A nanobody against an HPt domain-containing protein

The surface this nanobody covers is a largely helical face of an HPt domain-containing protein from Candidatus Roizmanbacteria, where a hydrophobic patch runs between charged side chains and on into a loop. All structures and outcomes here come from computation, and no affinity has been measured.

The target sequence, which may be one domain of the protein, is: MVDFDLKSYTALYLKNAQEEIRLIRSFIDQKDVDVKTLHRVCHTLKGQSFFMGFDDIGLKALELETYFKAKLENTQVNEINVEAILTEIEKLIVVHVIPSKEGIHGSPPTRG

The starting nanobody is: EVQLVESGGGLVQAGGSLRLSCVASGIITDDTLLAWYRQPPGNERDWVATILSRVTEYADSVKGRFTVSRDNAKNTLYLQMNSLEPEDTATYYCWDIIEDIWGQGTLVTVSS

Here is the predicted structure of the unmutated complex.
Amino acid sequence: MVDFDLKSYTALYLKNAQEEIRLIRSFIDQKDVDVKTLHRVCHTLKGQSFFMGFDDIGLKALELETYFKAKLENTQVNEINVEAILTEIEKLIVVHVIPSKEGIHGSPPTRG
Amino acid sequence: EVQLVESGGGLVQAGGSLRLSCVASGIITDDTLLAWYRQPPGNERDWVATILSRVTEYADSVKGRFTVSRDNAKNTLYLQMNSLEPEDTATYYCWDIIEDIWGQGTLVTVSS
């Protein structure tokens, strides 16, 4: 039986988001860019982020998803700075894990 | 299994400097979401700094005086503390946020 609490969901989200960011960063540097996989990973990051209520991250992931979908479909699209968007997502992750005066959600635990 | 061990604490005069280390038994990479917390005597743990990749964030009370850094080759997180004040007296902990692993802490005492 799975014990669902906010801390467990947040830790799982963060673990998955970090893996997805790592994959995007590694794939974009490859000579033969796997656009289908990049689109799928960005789509997953977007969905997971909106589900957790990290809408700011979800919107950044949507920017990436839209770009790679256009590339996958051979639709004209302006080039974007993928690394800059990934760095913005990492900054948002850091901000979300910092304790805040707004409440307990997304706050790190006070015990280990 | 990851373990974190802090060191470098001690007694220092106000205005002085200390460098804390947090050595991980596992591998630290740019993707590892790491933080420093401190617990003043008789108080709750307070957030100090967080690092992910090249992104760092600091509590307002330490900004400009403390610097977090990481040496992946040594699996070590550092906290450089300058211009120390008596209010910085605390046990300092490092934390792997995603794995929810805390170190044992290292005591910093700043005398006036």
């Amino acid at each position: 039986m799975v014990d669902f609490d906010l801390k467990s969901y947040t830790a799982l989200y963060l673990k998955n988001a970090q893996e997805e960011i790592r994959l995007i960063r590694s794939f974009i540097d490859q000579k033969d860019v796997d656009v289908k996989t990049l689109h799928r990973v960005c789509h997953t990051l977007k969905g997971q982020s909106f589900f957790m209520g990290f809408d700011d991250i979800g919107l950044k992931a949507l920017e990436l998803e839209t770009y790679f979908k256009a590339k996958l479909e051979n639709t004209q699209v302006n080039e974007i700075n993928v690394e800059a968007i990934l760095t913005e997502i990492e900054k948002l992750i850091v901000v979300h894990v910092i304790p805040s005066k707004e409440g307990i959600h997304g706050s790190p635990p006070t015990r280990g | 299994e990851v373990q974190l061990v802090e060191s470098g604490g001690g007694l220092v005069q106000a205005g002085g400097s200390l460098r804390l280390s947090c050595v991980a038994s596992g591998i630290i990479t740019d993707d590892t979401l790491l933080a420093w917390y401190r617990q003043p005597p008789g108080n709750e743990r307070d957030w100090v700094a967080t690092i992910l990749s090249r992104v760092t964030e600091y509590a307002d009370s330490v900004k400009g005086r403390f610097t977090v850094s990481r040496d992946n080759a040594k699996n070590t997180l550092y906290l450089q503390m300058n211009s120390l004040e008596p209010e910085d007296t605390a046990t300092y902990y490092c934390w792997d946020i995603i794995e929810d692993i805390w170190g044992q802490g290292t005591l910093v005492t700043v005398s006036s």

Numbering is sequential along each chain rather than by an antibody scheme. Each variant is made from, and compared with, the best design so far, called the parent.

1. Would you keep the Ile98Met variant or drop it? Drop it; predicted binding suffers. In the binder's CDR3, methionine lies against the target's Leu14 and Lys15 just as isoleucine does. Elsewhere, binder Arg45 gains a contact with target Ile104, while binder Trp47 loses target Pro99. The stiffer, branched isoleucine may hold this site better than a flexible chain.

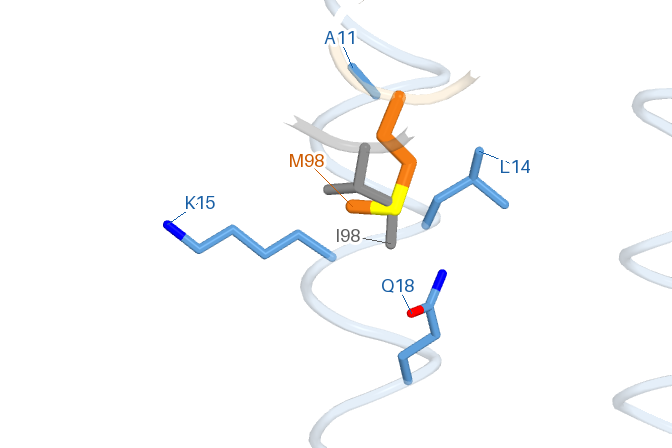
Ile98Met near target Leu14 and Lys15, with the old side chain in gray, the new one in orange and the target's residues in blue. Throughout, dashed lines are the polar contacts of just the one model drawn; some don't hold up in repeat predictions, and the text doesn't count them.

2. After Leu52Asn + Asp100Tyr, does the binder attach better than before? No, it is predicted to attach far less well, and no reliable bound arrangement emerges. The parent's Leu52, in CDR2, rests on target Glu90, Ile93 and Val94, and its Asp100, in CDR3, forms a salt bridge with target Lys7. A polar amide on a greasy patch could be costly, as could the missing charge.

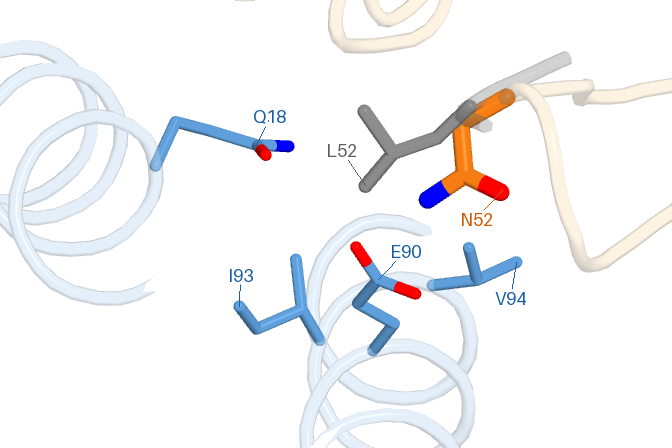
Leu52Asn with target Glu90, Ile93 and Val94.

3. Is Asp31Tyr + Ser53Lys a gain, a loss or a wash? A predicted loss. Asp31 in CDR1 only grazes target Gln18 and Arg22, whereas tyrosine presses on both and hydrogen-bonds to target Arg25. Ser53 in CDR2 brushes target Glu90, while lysine lies against Glu90 and Arg25, close to the latter's positive charge. Added contact is no guarantee of improvement, and neither substitution can be singled out.

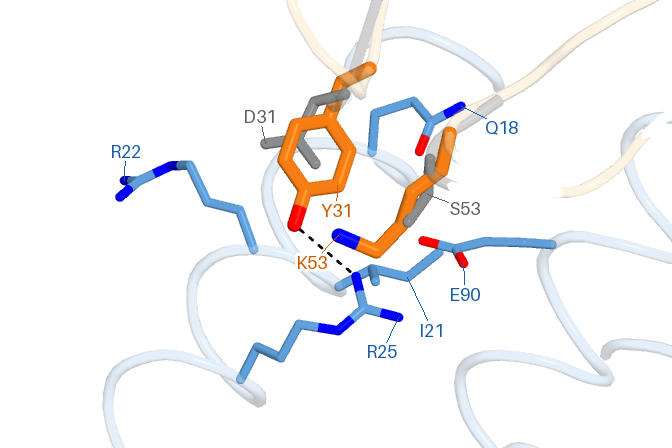
Asp31Tyr + Ser53Lys with target Gln18, Arg22, Arg25 and Glu90.

4. Does Leu52His + Ser53Glu leave binding better or worse than the parent's? Far worse in the prediction, which cannot settle on a complex. Histidine brings a polar ring to the position facing target Ile93 and Val94, and glutamate puts a negative charge where serine approaches target Glu90. Both are plausible mismatches, but their effects cannot be separated.

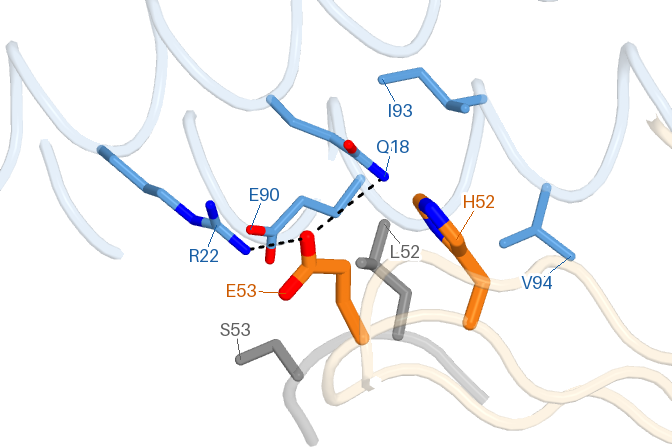
Leu52His + Ser53Glu with target Glu90, Ile93 and Val94.

5. Does Thr50Ser make this binder stickier? No, it is expected to be much less sticky, with no trustworthy placement on the target. Thr50 in CDR2 touches target Val94, and serine differs only by lacking a methyl group. That small piece of hydrophobic surface, or the branching that steadies the binder's strand, seems to matter greatly.

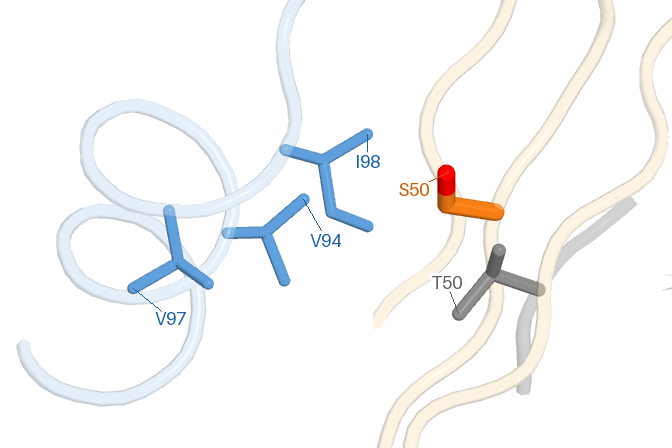
Thr50Ser with target Val94, Val97 and Ile98.

6. Should Asp31Leu + Leu52His be kept or dropped? Dropped; modelled binding suffers badly, and the bound geometry is uncertain. The binder's Asp31 has little contact to lose, while its Leu52 sits on target Ile93 and Val94. Histidine at 52 has now fared poorly with two different partners, which casts suspicion on it without clearing Leu31.

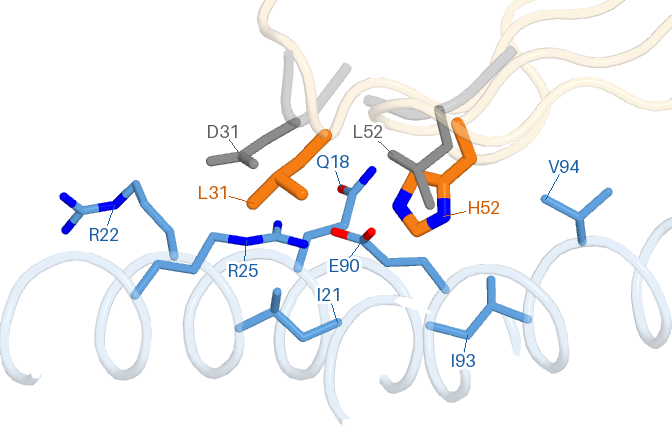
Asp31Leu + Leu52His with target Gln18, Arg22, Ile93 and Val94.

7. Could you say whether the binder attaches better after Ile97Leu? It attaches less well, by prediction. Both side chains at this CDR3 position meet target Val97, and binder Thr50 even picks up target Ile98. The contacts do not explain the decline; the position may prefer isoleucine's exact shape.

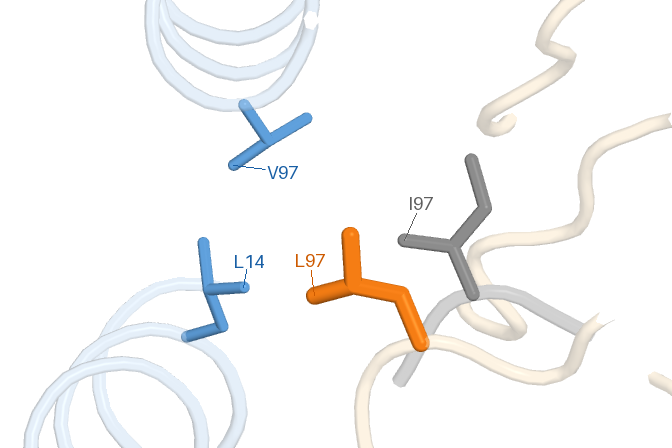
Ile97Leu with target Leu14 and Val97.

8. A quick check on Ser53Asn + Ile97Leu: gain, loss or wash? A computed loss. Asparagine turns the binder's faint touch on target Glu90 into closer contact and a hydrogen bond, while leucine stays on target Val97. Ile97Leu is already unfavorable alone, so all we learn about the new bond is that it does not rescue the pair.

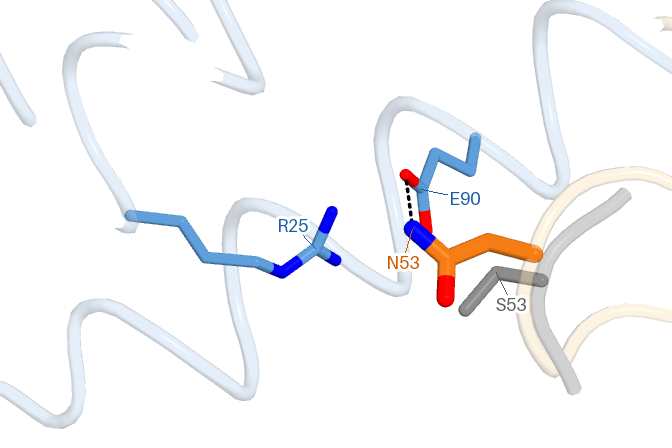
Ser53Asn with target Arg25 and Glu90.

9. Is binding better or worse with Leu33Ile + Ile98Gln? Worse, as modelled. The binder shifts on the target, and its CDR1 residue 33 leaves target Val97 for Leu14 and Gln18. Glutamine at binder position 98 trades contact with target Leu14 and Lys15 for a hydrogen bond to Gln18. The salt bridge from binder Glu99 to target Lys15 also disappears, so the new contacts probably fail to repay the old.

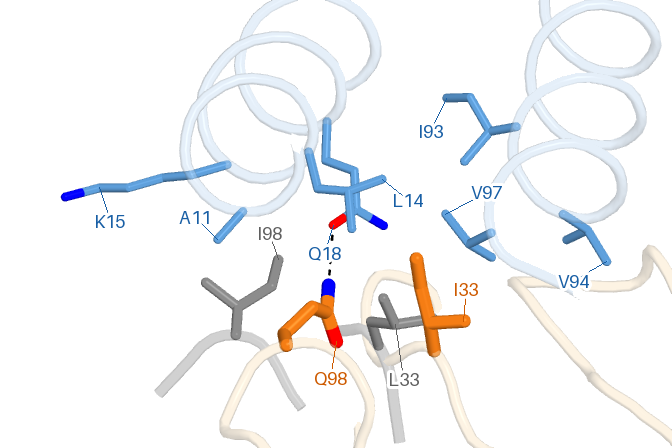
Leu33Ile + Ile98Gln with target Leu14, Lys15, Gln18 and Val97.

10. Is the binder stickier with Leu33Ile + Ile98His? No, less sticky in the prediction. Its residue 33 again moves from target Val97 to Leu14. Histidine keeps target Leu14 and hydrogen-bonds to Gln18 but lets go of Lys15. Binder Glu57 gains target Lys91 and Val95, yet the Glu99 salt bridge is lost again. Since both of these variants carry Leu33Ile, the polar residues at 98 cannot be blamed alone.

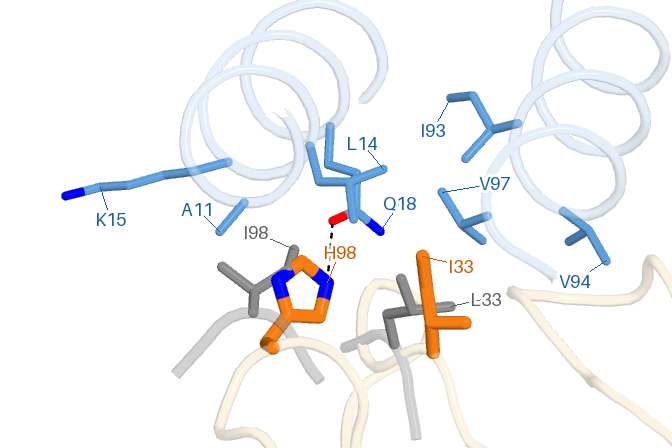
Leu33Ile + Ile98His with target Leu14, Lys15, Gln18 and Val97.

11. Would you keep Asp31Ser + Arg54Glu or drop it? Keep it; predicted binding improves, and this becomes the parent. Serine, like aspartate, only skims target Gln18 and Arg22. In CDR2, Arg54 barely reaches target Glu83, and glutamate makes no lasting contact. The contacts offer no explanation, though altered charge or loop shape might, and the credit belongs to the pair.

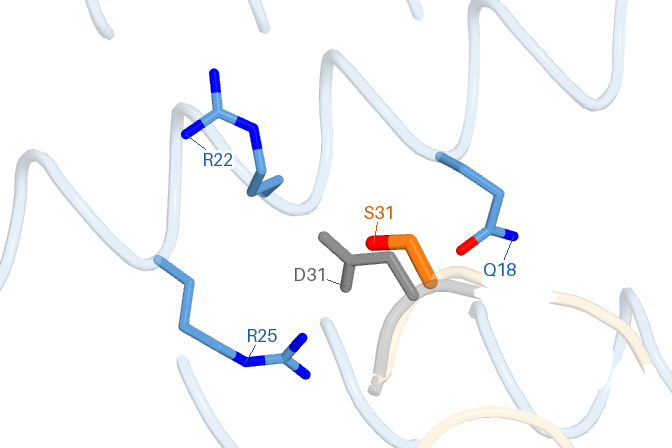
Asp31Ser with target Gln18, Arg22 and Arg25.

12. Does the binder attach better after Leu52Phe? No, it is computed to attach far less well, and its position on the target becomes unreliable. In this parent, Leu52 fits among target Gln18, Glu90, Ile93 and Val94. Phenylalanine is also hydrophobic, so the likelier difficulty is accommodating a larger, flat ring with the surrounding loop as it stands.

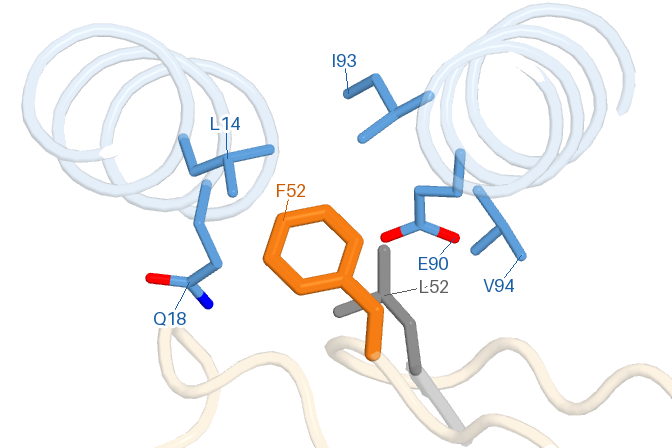
Leu52Phe with target Gln18, Glu90, Ile93 and Val94.

13. Does Glu57Ile + Ile97Val come out as a gain, a loss or a wash? A modelled loss. Isoleucine at CDR2 position 57 keeps target Val94 and adds target Ile98, and the shorter valine still reaches target Val97. Binder Asp100 gains contact with target Lys7, but binder Val55 comes away from target Glu90 and Val94. That retreat may outweigh the additions, whichever substitution causes it.

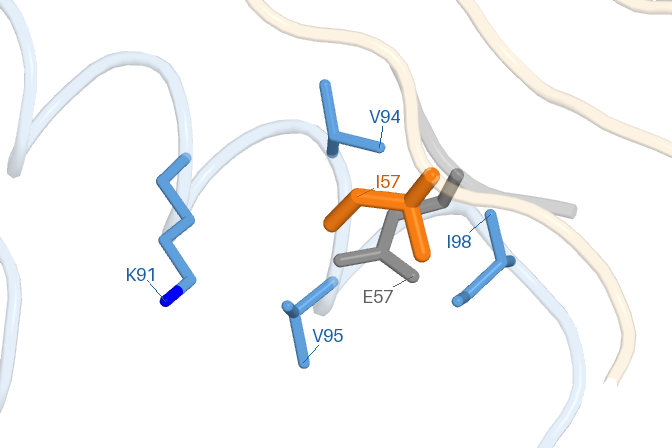
Glu57Ile with target Lys91, Val94 and Ile98.

14. Can you tell me whether Val55His + Glu99Trp leaves binding better or worse? Much worse, by prediction, with no dependable model of the complex. The parent's Val55 nestles against target Glu90, Lys91 and Val94, where histidine would be bulkier and more polar. Tryptophan cannot replace Glu99's salt bridge to target Lys15. Either change could account for the decline.

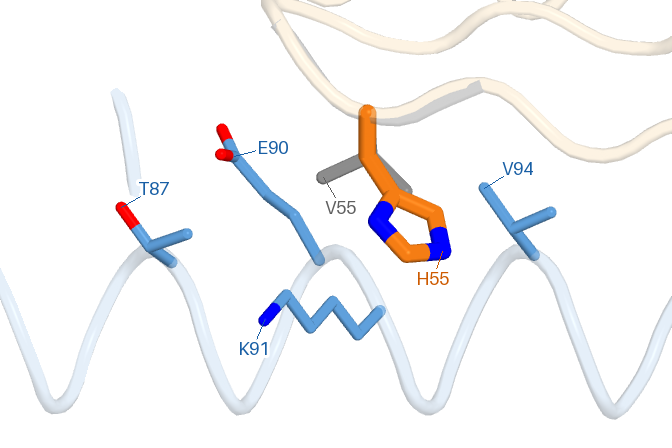
Val55His, laid onto the parent's pose, with target Glu90, Lys91 and Val94.

15. Does Ser53Arg make the binder stickier? Yes, it is predicted to be stickier, and the substitution is carried forward. Serine hardly meets target Arg25 and Glu90, whereas arginine lies along both and forms a salt bridge with target Glu83. Binder Ser31 also settles against target Gln18. These gains apparently outweigh the nearby positive charge of Arg25. The earlier lysine here made no such bridge, though it also came with Tyr31.

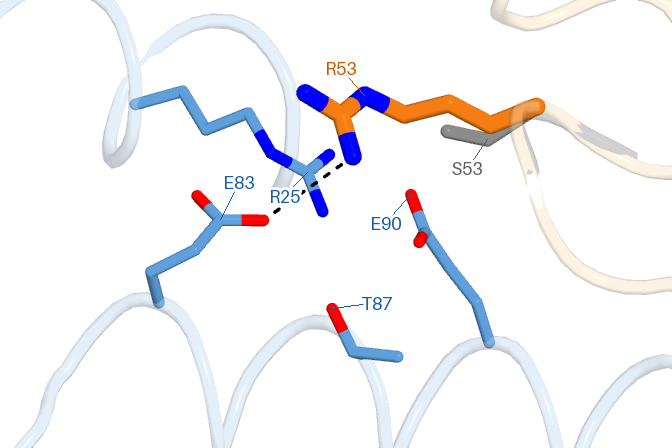
Ser53Arg with target Arg25, Glu83 and Glu90.

16. Is Leu52Phe + Arg53Tyr one to keep or to drop? Keep it; computed binding improves, making it the new parent. The binder shifts, and Phe52 exchanges target Gln18 for Ile21 while retaining Glu90, Ile93 and Val94. Tyr53 also reaches target Ile21 and stays on Arg25 and Glu90, giving up both the Glu83 bridge and the like-charge encounter. Binder Ser31 swaps its packing on target Gln18 for a backbone hydrogen bond, binder Ile98 gains Gln18, and binder Trp102 meets target Arg111, although the bridge from binder Asp100 to target Lys7 goes. Phe52 fares badly beside Ser53, so its fit seems to depend on its neighbor.

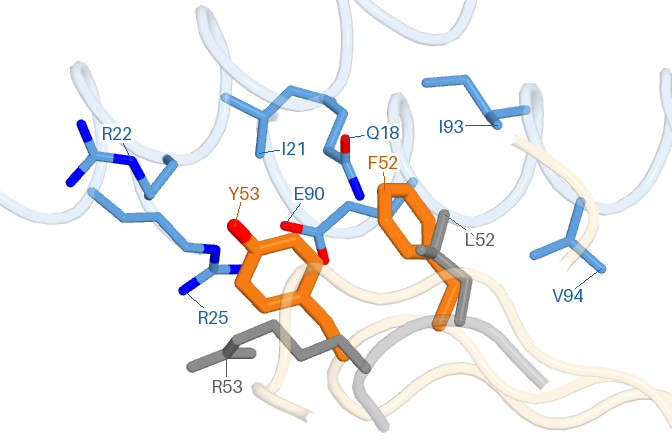
Leu52Phe + Arg53Tyr with target Ile21, Arg25, Glu90, Ile93 and Val94.

17. After Tyr53Arg + Glu57Ile, does the binder attach better? No, it is expected to attach far less well, and no convincing bound structure results. The parent's Tyr53 covers target Ile21, Arg25 and Glu90, and its Glu57 touches target Val94. Arg53 helps beside Leu52, so perhaps Phe52 needs tyrosine next to it, but Glu57Ile has been part of a losing variant before and could contribute.

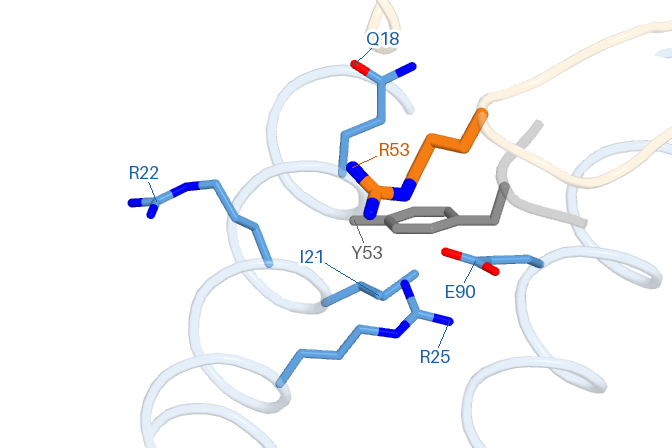
Tyr53Arg with target Ile21, Arg25 and Glu90.

18. And Thr50Ile: gain, loss or wash? A wash in the prediction, so the parent stays. Isoleucine keeps threonine's contact with target Val94 and adds target Ile98, while binder Trp102 loses target Arg111. Set beside the serine result, this suggests that position 50 needs a branched side chain more than a hydroxyl.

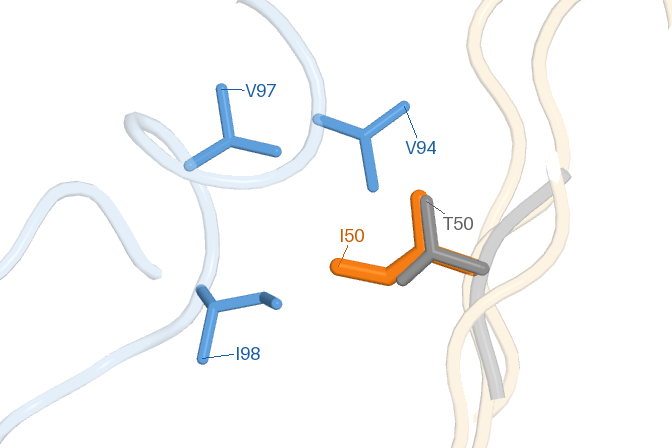
Thr50Ile with target Val94, Val97 and Ile98.

The best design overall is variant 16, which carries Asp31Ser + Leu52Phe + Ser53Tyr + Arg54Glu relative to the start. It is predicted to bind far better than the starting nanobody, and its interface is modelled with confidence.

Its sequence is: EVQLVESGGGLVQAGGSLRLSCVASGIITDSTLLAWYRQPPGNERDWVATIFYEVTEYADSVKGRFTVSRDNAKNTLYLQMNSLEPEDTATYYCWDIIEDIWGQGTLVTVSS

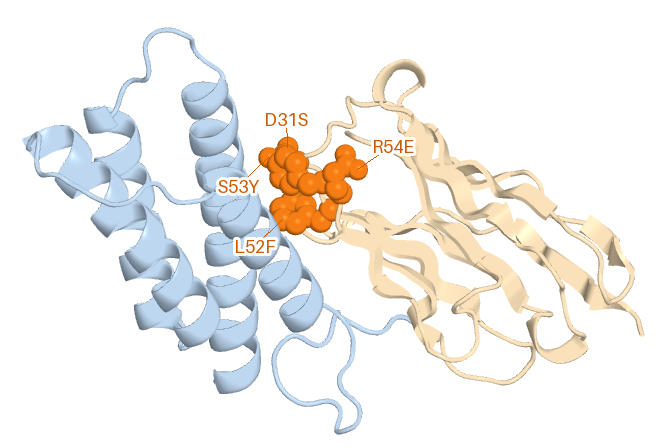
The whole final complex, with the target in pale blue, the binder in pale orange and the side chains that differ from the start as orange spheres.

What does this target want from a binder? The predictions favor close hydrophobic cover of its Ile21, Ile93 and Val94, supplied mainly by CDR2. Binder Phe52 and Tyr53 do best as a pair, with tyrosine also lying across target Arg25 and Glu90. Beside them, the favored arrangement has a branched threonine or isoleucine at binder position 50 and a compact valine at 55, both on target Val94, which binder Glu57 also touches.

Around this core, the predictions favor retaining binder Leu33 and Ile97 by target Val97, binder Ile98 on target Leu14, and acidic binder Glu99 opposite target Lys15. Binder Ser31, whose backbone bonds to target Gln18, is favored together with Glu54. Binder Tyr37, Arg45, Trp47, Trp95 and Trp102 meet the target's loop residues between Ile98 and Arg111, though no variant tests them.

The predictions argue against serine at binder position 50, phenylalanine at 52 beside serine at 53, and even the conservative Ile97Leu and Ile98Met. Polar residues at 52, 55 and 98 also fare poorly, though only ever tried alongside another substitution. Extra contacts or hydrogen bonds are not favored for their own sake, especially when existing packing or the bridge to target Lys15 is lost along the way.